# Editing a nanobody against an archaeal NifU domain protein

The starting design is a nanobody of 125 residues, set against a helical face of the NIF system FeS cluster assembly NifU C-terminal domain-containing protein from a Thermoprotei archaeon.

Target sequence: MRPNNCKASYGDRYEKNRASPNIMDALREKIERAIDIYNRYRAPEAIASLISIDNKKVIIKFKGPFCVGCGISDWIEDFKYVLLEEFGMDTEIMELKEVRNEDSRWIIAIFKLLNP

Starting nanobody: QVQLVETGGGLVQTGGSLRLSCKASGRTDGRLAMGWFRQAPGKERDFVAKIAAFSSYATYADSVKGRFTISRDNASNMVYLLMNNLKPEDTAVYYCAAGRLYFSGGRFRYVYDYWGQGTQVTVSS

Predicted structure:
């Protein structure tokens, strides 16, 4: 039996921001903590991981069985509320994209940072 | 299984300051948000301030912003409410509360299941 499910490489390397590394480090830390909180409560039905971040947008991958049936956006909005309630980060969901390969599918969500 | 005990209430004049303390004890099965609520005679219980479960982020009612400060010392399981520039309308019984995270299909929120006995704060003219 030849397992080919060791694909875990993308999302591991994120380009750091070019202009303000101390601001981006603090933002990245908050996002990564929010992902940890989200996954603690929503996994394994939905598992979030960071794709990219800049000072205007956060792009998150959501994978799991939640993709079947209704309420997909509600699962993504839970992440929005983790950001707001735990870190005071107000966001708007700009876009949800379904992405597929041969054995899986996931949702790419783009969050715009609104920050008052 | 969480017990909350408030201390530090009392009588203070308008413009004065007071610090409330809340000791949390007992078993906790997860991280809790901590909050302060108040209830004036004949009124509903009102939100005053909270501090997030997993961070130091604090949220305040508009009526107390800039005057009150919530803080938490995780080592001692203490939560504090520093109240400055007190006004007669701040007169109330103040309650410490602890909230657990709750999911309800697209809504992430705290549910406050644990409450202290309350401590009276009276602000005289």
């Amino acid at each position: 039996m030849r397992p080919n499910n060791c694909k875990a490489s993308y999302g591991d390397r994120y380009e750091k921001n070019r202009a303000s590394p101390n601001i981006m480090d603090a933002l990245r830390e908050k996002i990564e903590r929010a992902i940890d909180i989200y996954n603690r409560y929503r996994a394994p039905e939905a598992i979030a991981s960071l794709i990219s971040i800049d000072n205007k947008k956060v792009i998150i991958k959501f994978k799991g069985p939640f993709c079947v049936g209704c309420g997909i956006s509600d699962w993504i909005e839970d992440f929005k509320y983790v950001l707001l309630e735990e870190f005071g980060m107000d966001t708007e969901i700009m876009e949800l994209k379904e992405v597929r390969n041969e054995d899986s599918r996931w949702i790419i969500a783009i969050f715009k940072l609104l920050n008052p | 299984q969480v017990q909350l005990v408030e201390t530090g209430g009392g009588l203070v004049q308008t413009g004065g300051s007071l610090r409330l303390s809340c000791k949390a004890s007992g078993r906790t099965d997860g991280r809790l948000a901590m909050g302060w609520f108040r209830q004036a005679p004949g009124k509903e219980r009102d939100f005053v301030a909270k501090i997030a479960a997993f961070s130091s982020y604090a949220t305040y009612a508009d009526s107390v912003k800039g005057r009150f400060t919530i803080s938490r010392d995780n080592a001692s399981n203490m939560v504090y409410l520093l109240m400055n520039n007190l006004k007669p309308e701040d007169t109330a019984v103040y309650y410490c509360a602890a909230g657990r995270l709750y999911f309800s299909g697209g809504r992430f929120r705290y549910v406050y299941d644990y409450w202290g006995q309350g401590t009276q704060v009276t602000v005289s003219s």

Numbering is sequential along each chain. The binder's CDR2 loop sits around target Glu86, with Lys50 forming a salt bridge to target Glu85, while CDR3 reaches target Tyr41, Arg42, Tyr81 and Val82. All structures and binding outcomes here are computational estimates, not measurements.

Each variant is compared with the parent sequence, the best design so far. Edited residues always belong to the binder, and the residues they contact belong to the target.

## Phe54 to Tyr, Tyr102 to Arg

Q: Phe54 packs against Ile37 and Glu86, its backbone hydrogen bonding to Arg33 and Glu86; Tyr102 has no steady partner. What do tyrosine at 54 and arginine at 102 do?

A: Predicted binding is greatly improved, and this becomes the parent sequence. Tyr54 rests against Arg33, Glu86 and Phe87, while Arg102 reaches Tyr41. Engaging an idle position may help, though neither edit is tested alone.

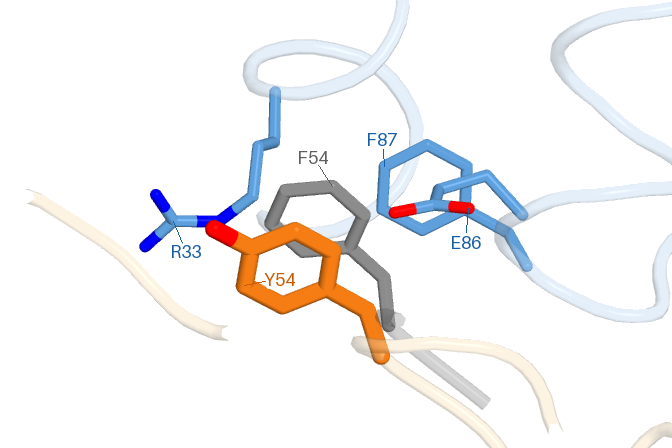
Phe54 to Tyr near target Arg33, Glu86 and Phe87, old binder overlaid on the new pose, with the old side chain gray, the new orange and target residues blue. These views use one predicted model apiece and draw its polar contacts as dashes; only those that persist from model to model count as bonds in the text.

## Tyr57 to Leu, Phe103 to Ser

Q: Tyr57 covers Leu84, Glu85 and Gly88, and Phe103 lies against Tyr41 and Arg42. How do leucine and serine fare in their respective places?

A: The variant comes out behind in the prediction. Leu57 touches only Phe87, while Ser103 keeps Tyr41 and makes a backbone hydrogen bond to Arg42. Reduced coverage at 57 may be the cost.

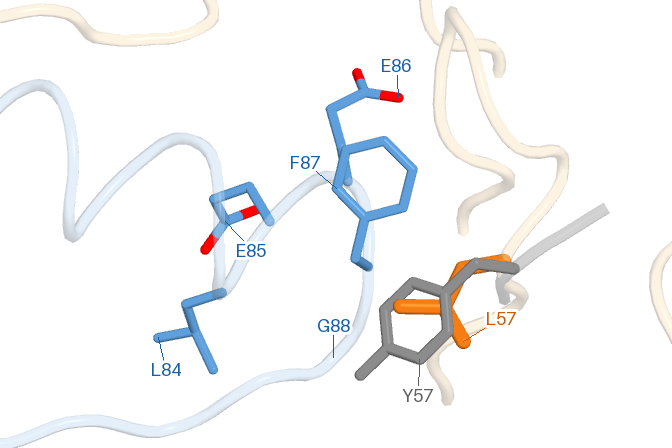
Tyr57 to Leu beside target Leu84 through Gly88, with the old binder overlaid on the new pose.

## Tyr57 to Trp, Tyr110 to Pro

Q: Tyr57 spans the same patch, and Tyr110 packs against and hydrogen bonds to Glu85 and Glu86. What if they become tryptophan and proline?

A: The pair is predicted to impair binding. The pose shifts, Trp57 settles over Glu86, Phe87 and Gly88, and Pro110 merely leans on Glu85. Proline cannot donate hydrogen bonds, which may contribute.

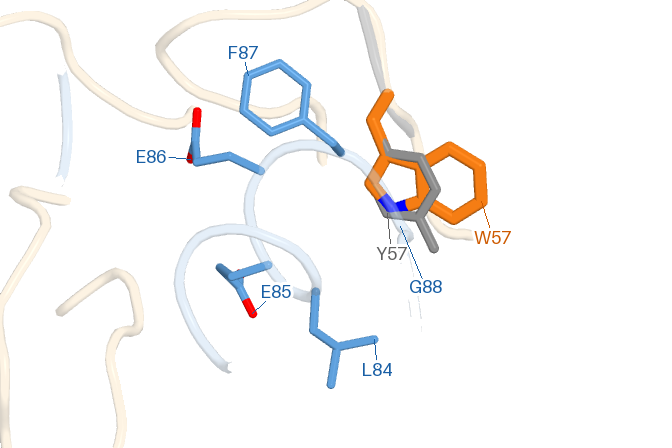
Tyr57 to Trp beside target Leu84 through Gly88, with the old binder superimposed on the new pose.

## Ser55 to Glu, Tyr57 to Phe

Q: Ser55 touches Phe87, next to Tyr57 on Leu84, Glu85 and Gly88. What follows from glutamate at 55 and phenylalanine at 57?

A: Predicted binding is sharply reduced, although Glu55 gains a salt bridge to Lys30 and Phe57 covers Glu85, Phe87 and Gly88. Binder Arg102 loses Tyr41. The contacts do not explain so large a drop.

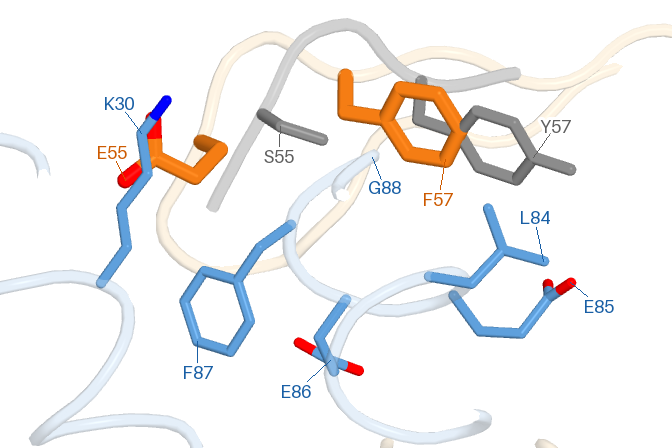
Ser55 to Glu and Tyr57 to Phe, with target Lys30 and Leu84 through Gly88.

## Lys50 to Arg, Phe103 to Thr

Q: Lys50 pairs with Glu85 and bonds to its backbone, while Phe103 meets Tyr41 and Arg42. How do arginine at 50 and threonine at 103 compare?

A: They are predicted to improve binding, and both are carried forward. Arg50 keeps the salt bridge, Thr103 keeps both partners, and binder Gly106 gains a backbone hydrogen bond to Arg42. A smaller residue at 103 may let the loop settle closer.

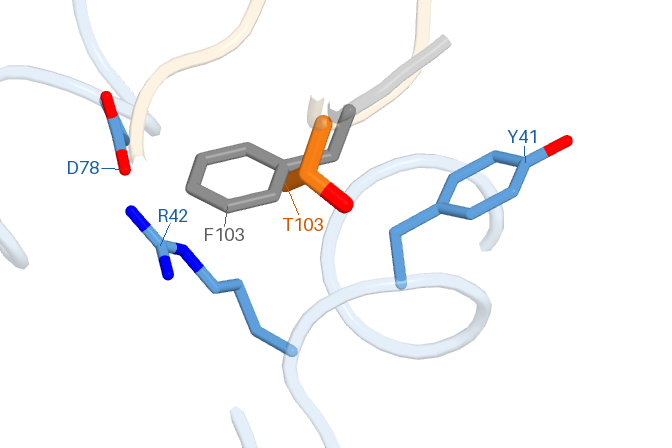
Phe103 to Thr with target Tyr41, Arg42 and Asp78.

## Ser55 to Asn, Arg107 to His, Tyr110 to His

Q: Ser55 hydrogen bonds to the Glu86 backbone, Arg107 pairs with Asp78 close to the like-charged Arg42, and Tyr110 bonds to Glu85 and Glu86. What happens with asparagine at 55 and histidines at 107 and 110?

A: The variant falls far behind in the prediction, with no reliable placement on the target. Histidine is mostly neutral and would probably give up the Asp78 pairing, but any of the edits could be responsible.

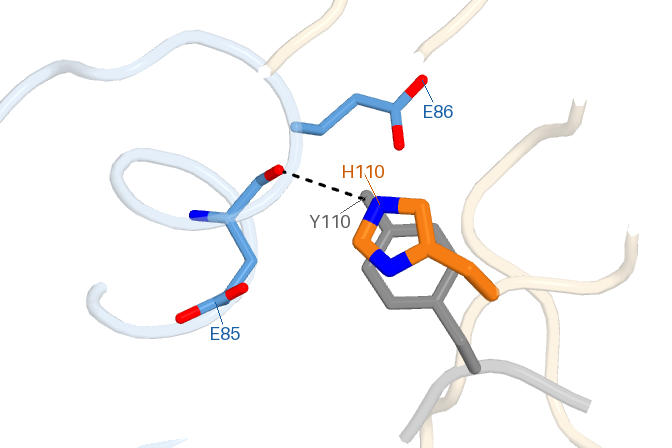
Tyr110 to His with target Glu85 and Glu86.

## Tyr57 to Ser, Arg107 to His

Q: Tyr57 now lies over Glu85, Phe87 and Gly88, and Arg107 pairs with Asp78. What comes of serine at 57 and histidine at 107?

A: Predicted binding is severely reduced, and no dependable pose emerges. Sharing His107 with the previous variant casts suspicion on that edit, though removing the ring at 57 could also be costly.

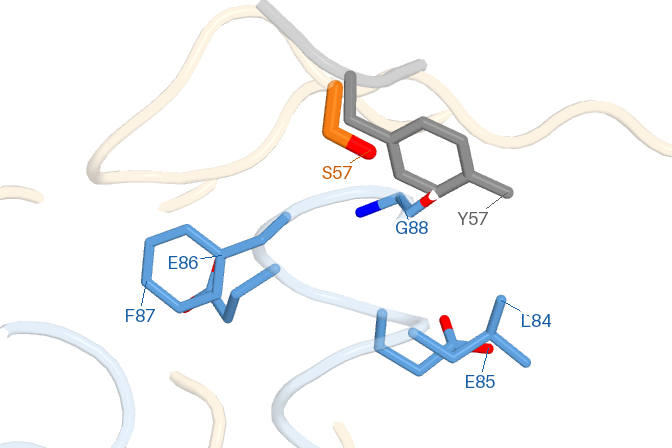
Tyr57 to Ser beside target Leu84 through Gly88.

## Leu101 to Tyr, Tyr110 to Ile

Q: Leu101 touches Tyr81, Val82 and Glu86, while Tyr110 hydrogen bonds to Glu85 and Glu86. What do tyrosine at 101 and isoleucine at 110 bring?

A: This variant comes out ahead in the prediction and becomes the parent sequence. Tyr101 spans Ile37, Tyr41, Tyr81 and Glu86, hydrogen bonding to the last. Ile110 rests on Glu85 and makes a backbone hydrogen bond to Tyr81. Tyr101 plausibly takes over the bond to Glu86 while filling more hydrophobic surface.

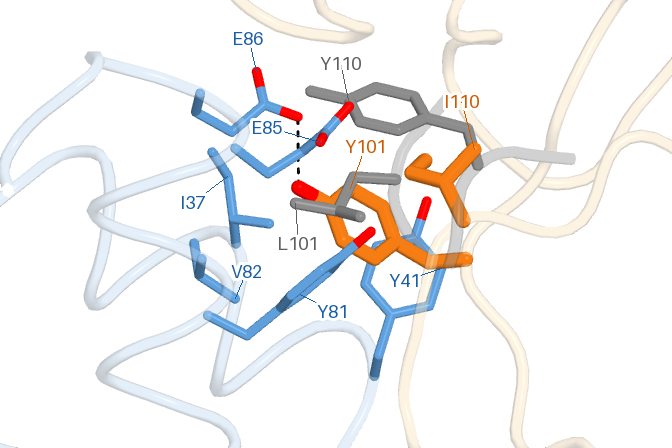
Leu101 to Tyr and Tyr110 to Ile among target Ile37, Tyr41, Tyr81, Val82, Glu85 and Glu86.

## Tyr54 to Ser, Ile110 to Gly

Q: Tyr54 packs against Ile37, Tyr41 and Glu86 and hydrogen bonds to Tyr41; Ile110 meets Tyr81 and Glu85. What if they become serine and glycine?

A: The edits are predicted to impair binding heavily, leaving the pose uncertain. Both remove packing surface, and glycine may also loosen CDR3.

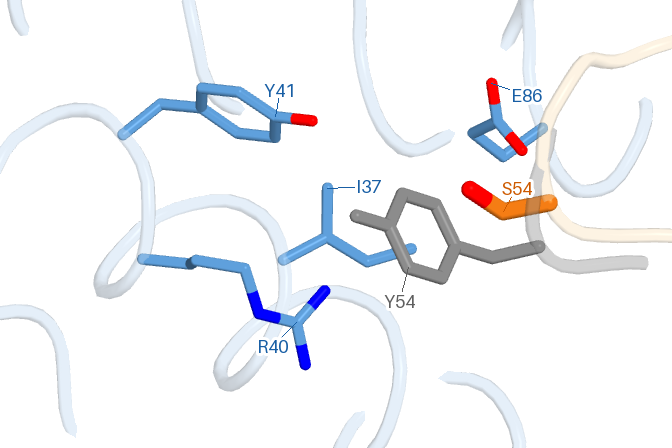
Tyr54 to Ser with target Ile37, Arg40, Tyr41 and Glu86.

## Arg50 to Tyr, Phe108 to Ile, Arg109 to Phe

Q: Arg50 pairs with Glu85, Phe108 sits against Tyr41, Arg42 and Asp78, and Arg109 lies along Tyr81. How do tyrosine, isoleucine and phenylalanine perform, in that order?

A: Predicted binding is greatly reduced. Tyr50 trades the salt bridge for a hydrogen bond to the Glu85 backbone, Ile108 loses Arg42, and Phe109 only grazes Tyr81. Removing positive charges probably suits this acidic helix poorly.

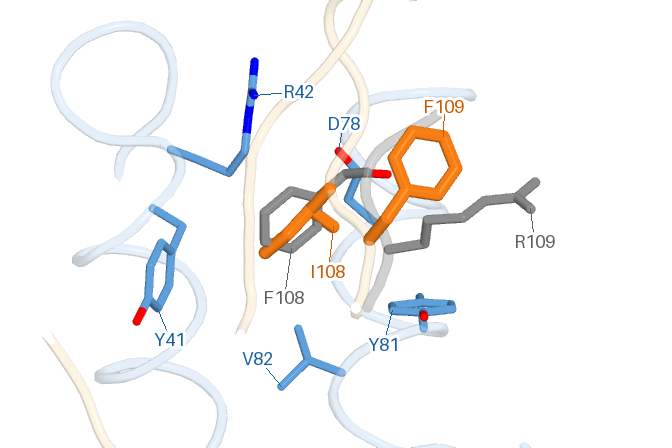
Phe108 to Ile and Arg109 to Phe with target Tyr41, Arg42, Asp78, Tyr81 and Val82.

## Arg50 to Lys, Thr103 to Asp, Phe108 to Leu

Q: Arg50 pairs with Glu85, Thr103 now just brushes Arg42, and Phe108 meets Tyr41, Arg42 and Asp78. What about lysine, aspartate and leucine, respectively?

A: Predicted binding is improved, making this the parent sequence. Lys50 keeps the salt bridge, Asp103 forms one with Arg42, and Leu108 retains the packing while adding a backbone hydrogen bond to Asp78. Binder Arg109 also pairs with Asp78. Better charge matching is a likely contributor.

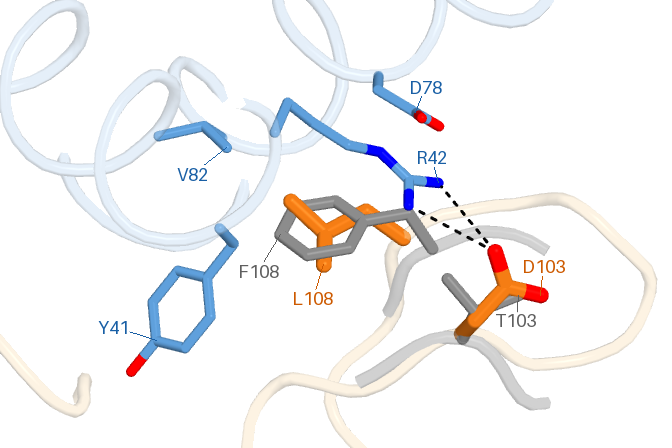
Phe108 to Leu and Thr103 to Asp with target Tyr41, Arg42, Asp78 and Val82.

## Ser55 to Met, Tyr101 to Val

Q: Ser55 hydrogen bonds to Glu86, and Tyr101 spans Ile37, Tyr41, Tyr81 and Glu86. What is the effect of methionine at 55 and valine at 101?

A: The variant lands far behind in the prediction. Met55 touches Phe87 and Gly88 without bonding to Glu86. Val101 sits by Val82, Glu85 and Glu86, apparently too short to reach Ile37 and Tyr41. A salt bridge from binder Asp29 to Arg40 also disappears.

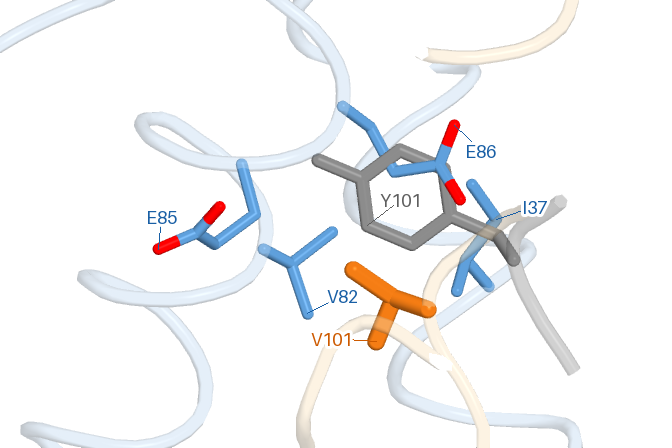
Tyr101 to Val with target Ile37, Val82, Glu85 and Glu86, the old binder overlaid on the new pose.

## Ala53 to Val, Leu108 to Ile

Q: Ala53 bonds to Glu86 through its backbone, and Leu108 packs against Tyr41, Arg42 and Asp78. How do valine at 53 and isoleucine at 108 fare?

A: They are predicted to impair binding greatly. Val53 keeps its bond, Ile108 exchanges Tyr41 for Tyr38, and binder Asp29 loses Arg40. Branching near the backbone may fit poorly, but these modest contact changes leave the size of the drop unexplained.

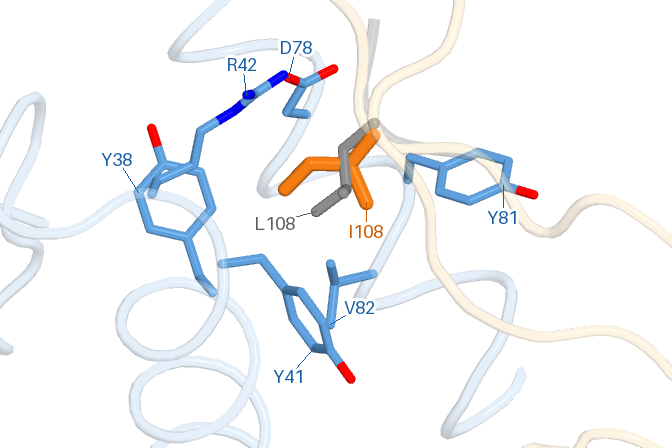
Leu108 to Ile with target Tyr38, Tyr41, Arg42, Asp78, Tyr81 and Val82.

## Ala33 to Pro, Tyr101 to Met, Leu108 to Val

Q: Binder Ala33 skims Glu85, Tyr101 bonds to Glu86 amid broad packing, and Leu108 meets Tyr41, Arg42 and Asp78. What follows from proline, methionine and valine, respectively?

A: Predicted binding is much reduced. Pro33 has no steady partner, and Met101 touches only Tyr41 and Val82. Val108 and binder Tyr54 both lose Tyr41, and binder Asp29 loses Arg40. Thinner packing around Tyr41 may be part of the cause.

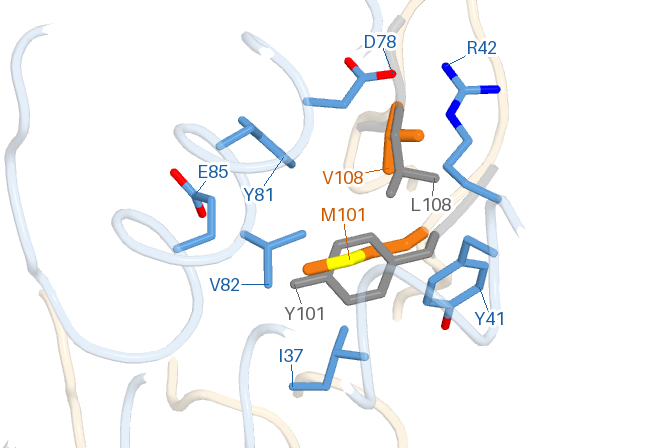
Tyr101 to Met and Leu108 to Val with target Ile37, Tyr41, Arg42, Asp78, Tyr81, Val82 and Glu85.

## Asp103 to Asn, Leu108 to Ser

Q: Asp103 pairs with Arg42, and Leu108 rests on Tyr41, Arg42 and Asp78. What do asparagine at 103 and serine at 108 do?

A: The variant comes out far behind in the prediction. Asn103 bonds to the Tyr41 backbone instead, Ser108 retains only Asp78, and binder Asp29 again loses Arg40. Giving up both charge pairing and packing at Arg42 probably matters.

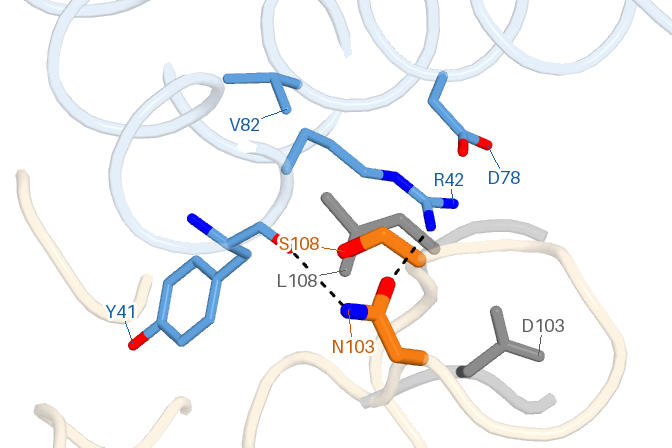
Leu108 to Ser and Asp103 to Asn with target Tyr41, Arg42, Asp78 and Val82.

## The overall best design

The best design is the variant that introduces Lys50, Asp103 and Leu108. It also inherits Tyr54, Tyr101, Arg102 and Ile110. Its interface is confidently modelled, and its predicted binding is greatly improved over the start.

Final nanobody: QVQLVETGGGLVQTGGSLRLSCKASGRTDGRLAMGWFRQAPGKERDFVAKIAAYSSYATYADSVKGRFTISRDNASNMVYLLMNNLKPEDTAVYYCAAGRYRDSGGRLRIVYDYWGQGTQVTVSS

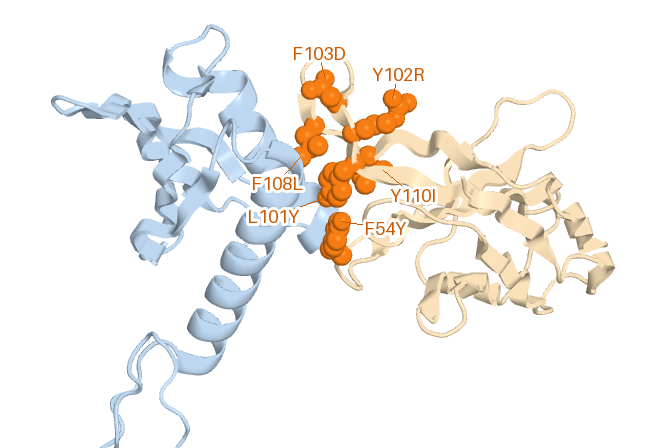
The whole final complex, target pale blue and binder pale orange, with side chains that differ from the start as orange spheres.

## What this target wants from a binder

The predictions favor a packed center ringed by complementary charges. Binder Tyr54 and Tyr101 cover target Ile37, Tyr41 and Glu86, offering both rings and hydrogen bonds. Small binder residues Ala53 and Ser55 bond to target Glu86, while binder Tyr57 covers target Phe87 and Gly88. Binder Leu108 supplies hydrophobic bulk against target Tyr41 and Arg42, as binder Ile110 does against target Glu85.

Around that center, the predictions favor binder lysine or arginine at 50 for target Glu85, arginines at 107 and 109 for target Asp74 and Asp78, and aspartates at 29 and 103 for target Arg40 and Arg42.

They disfavor enlarging binder Ser55, replacing Tyr57, shrinking Tyr54 or Tyr101, and removing the positive charges. They also go against isoleucine, valine or serine at binder 108, and proline, glycine or histidine at 110. Because every variant combines edits, these preferences are inferences from recurring patterns.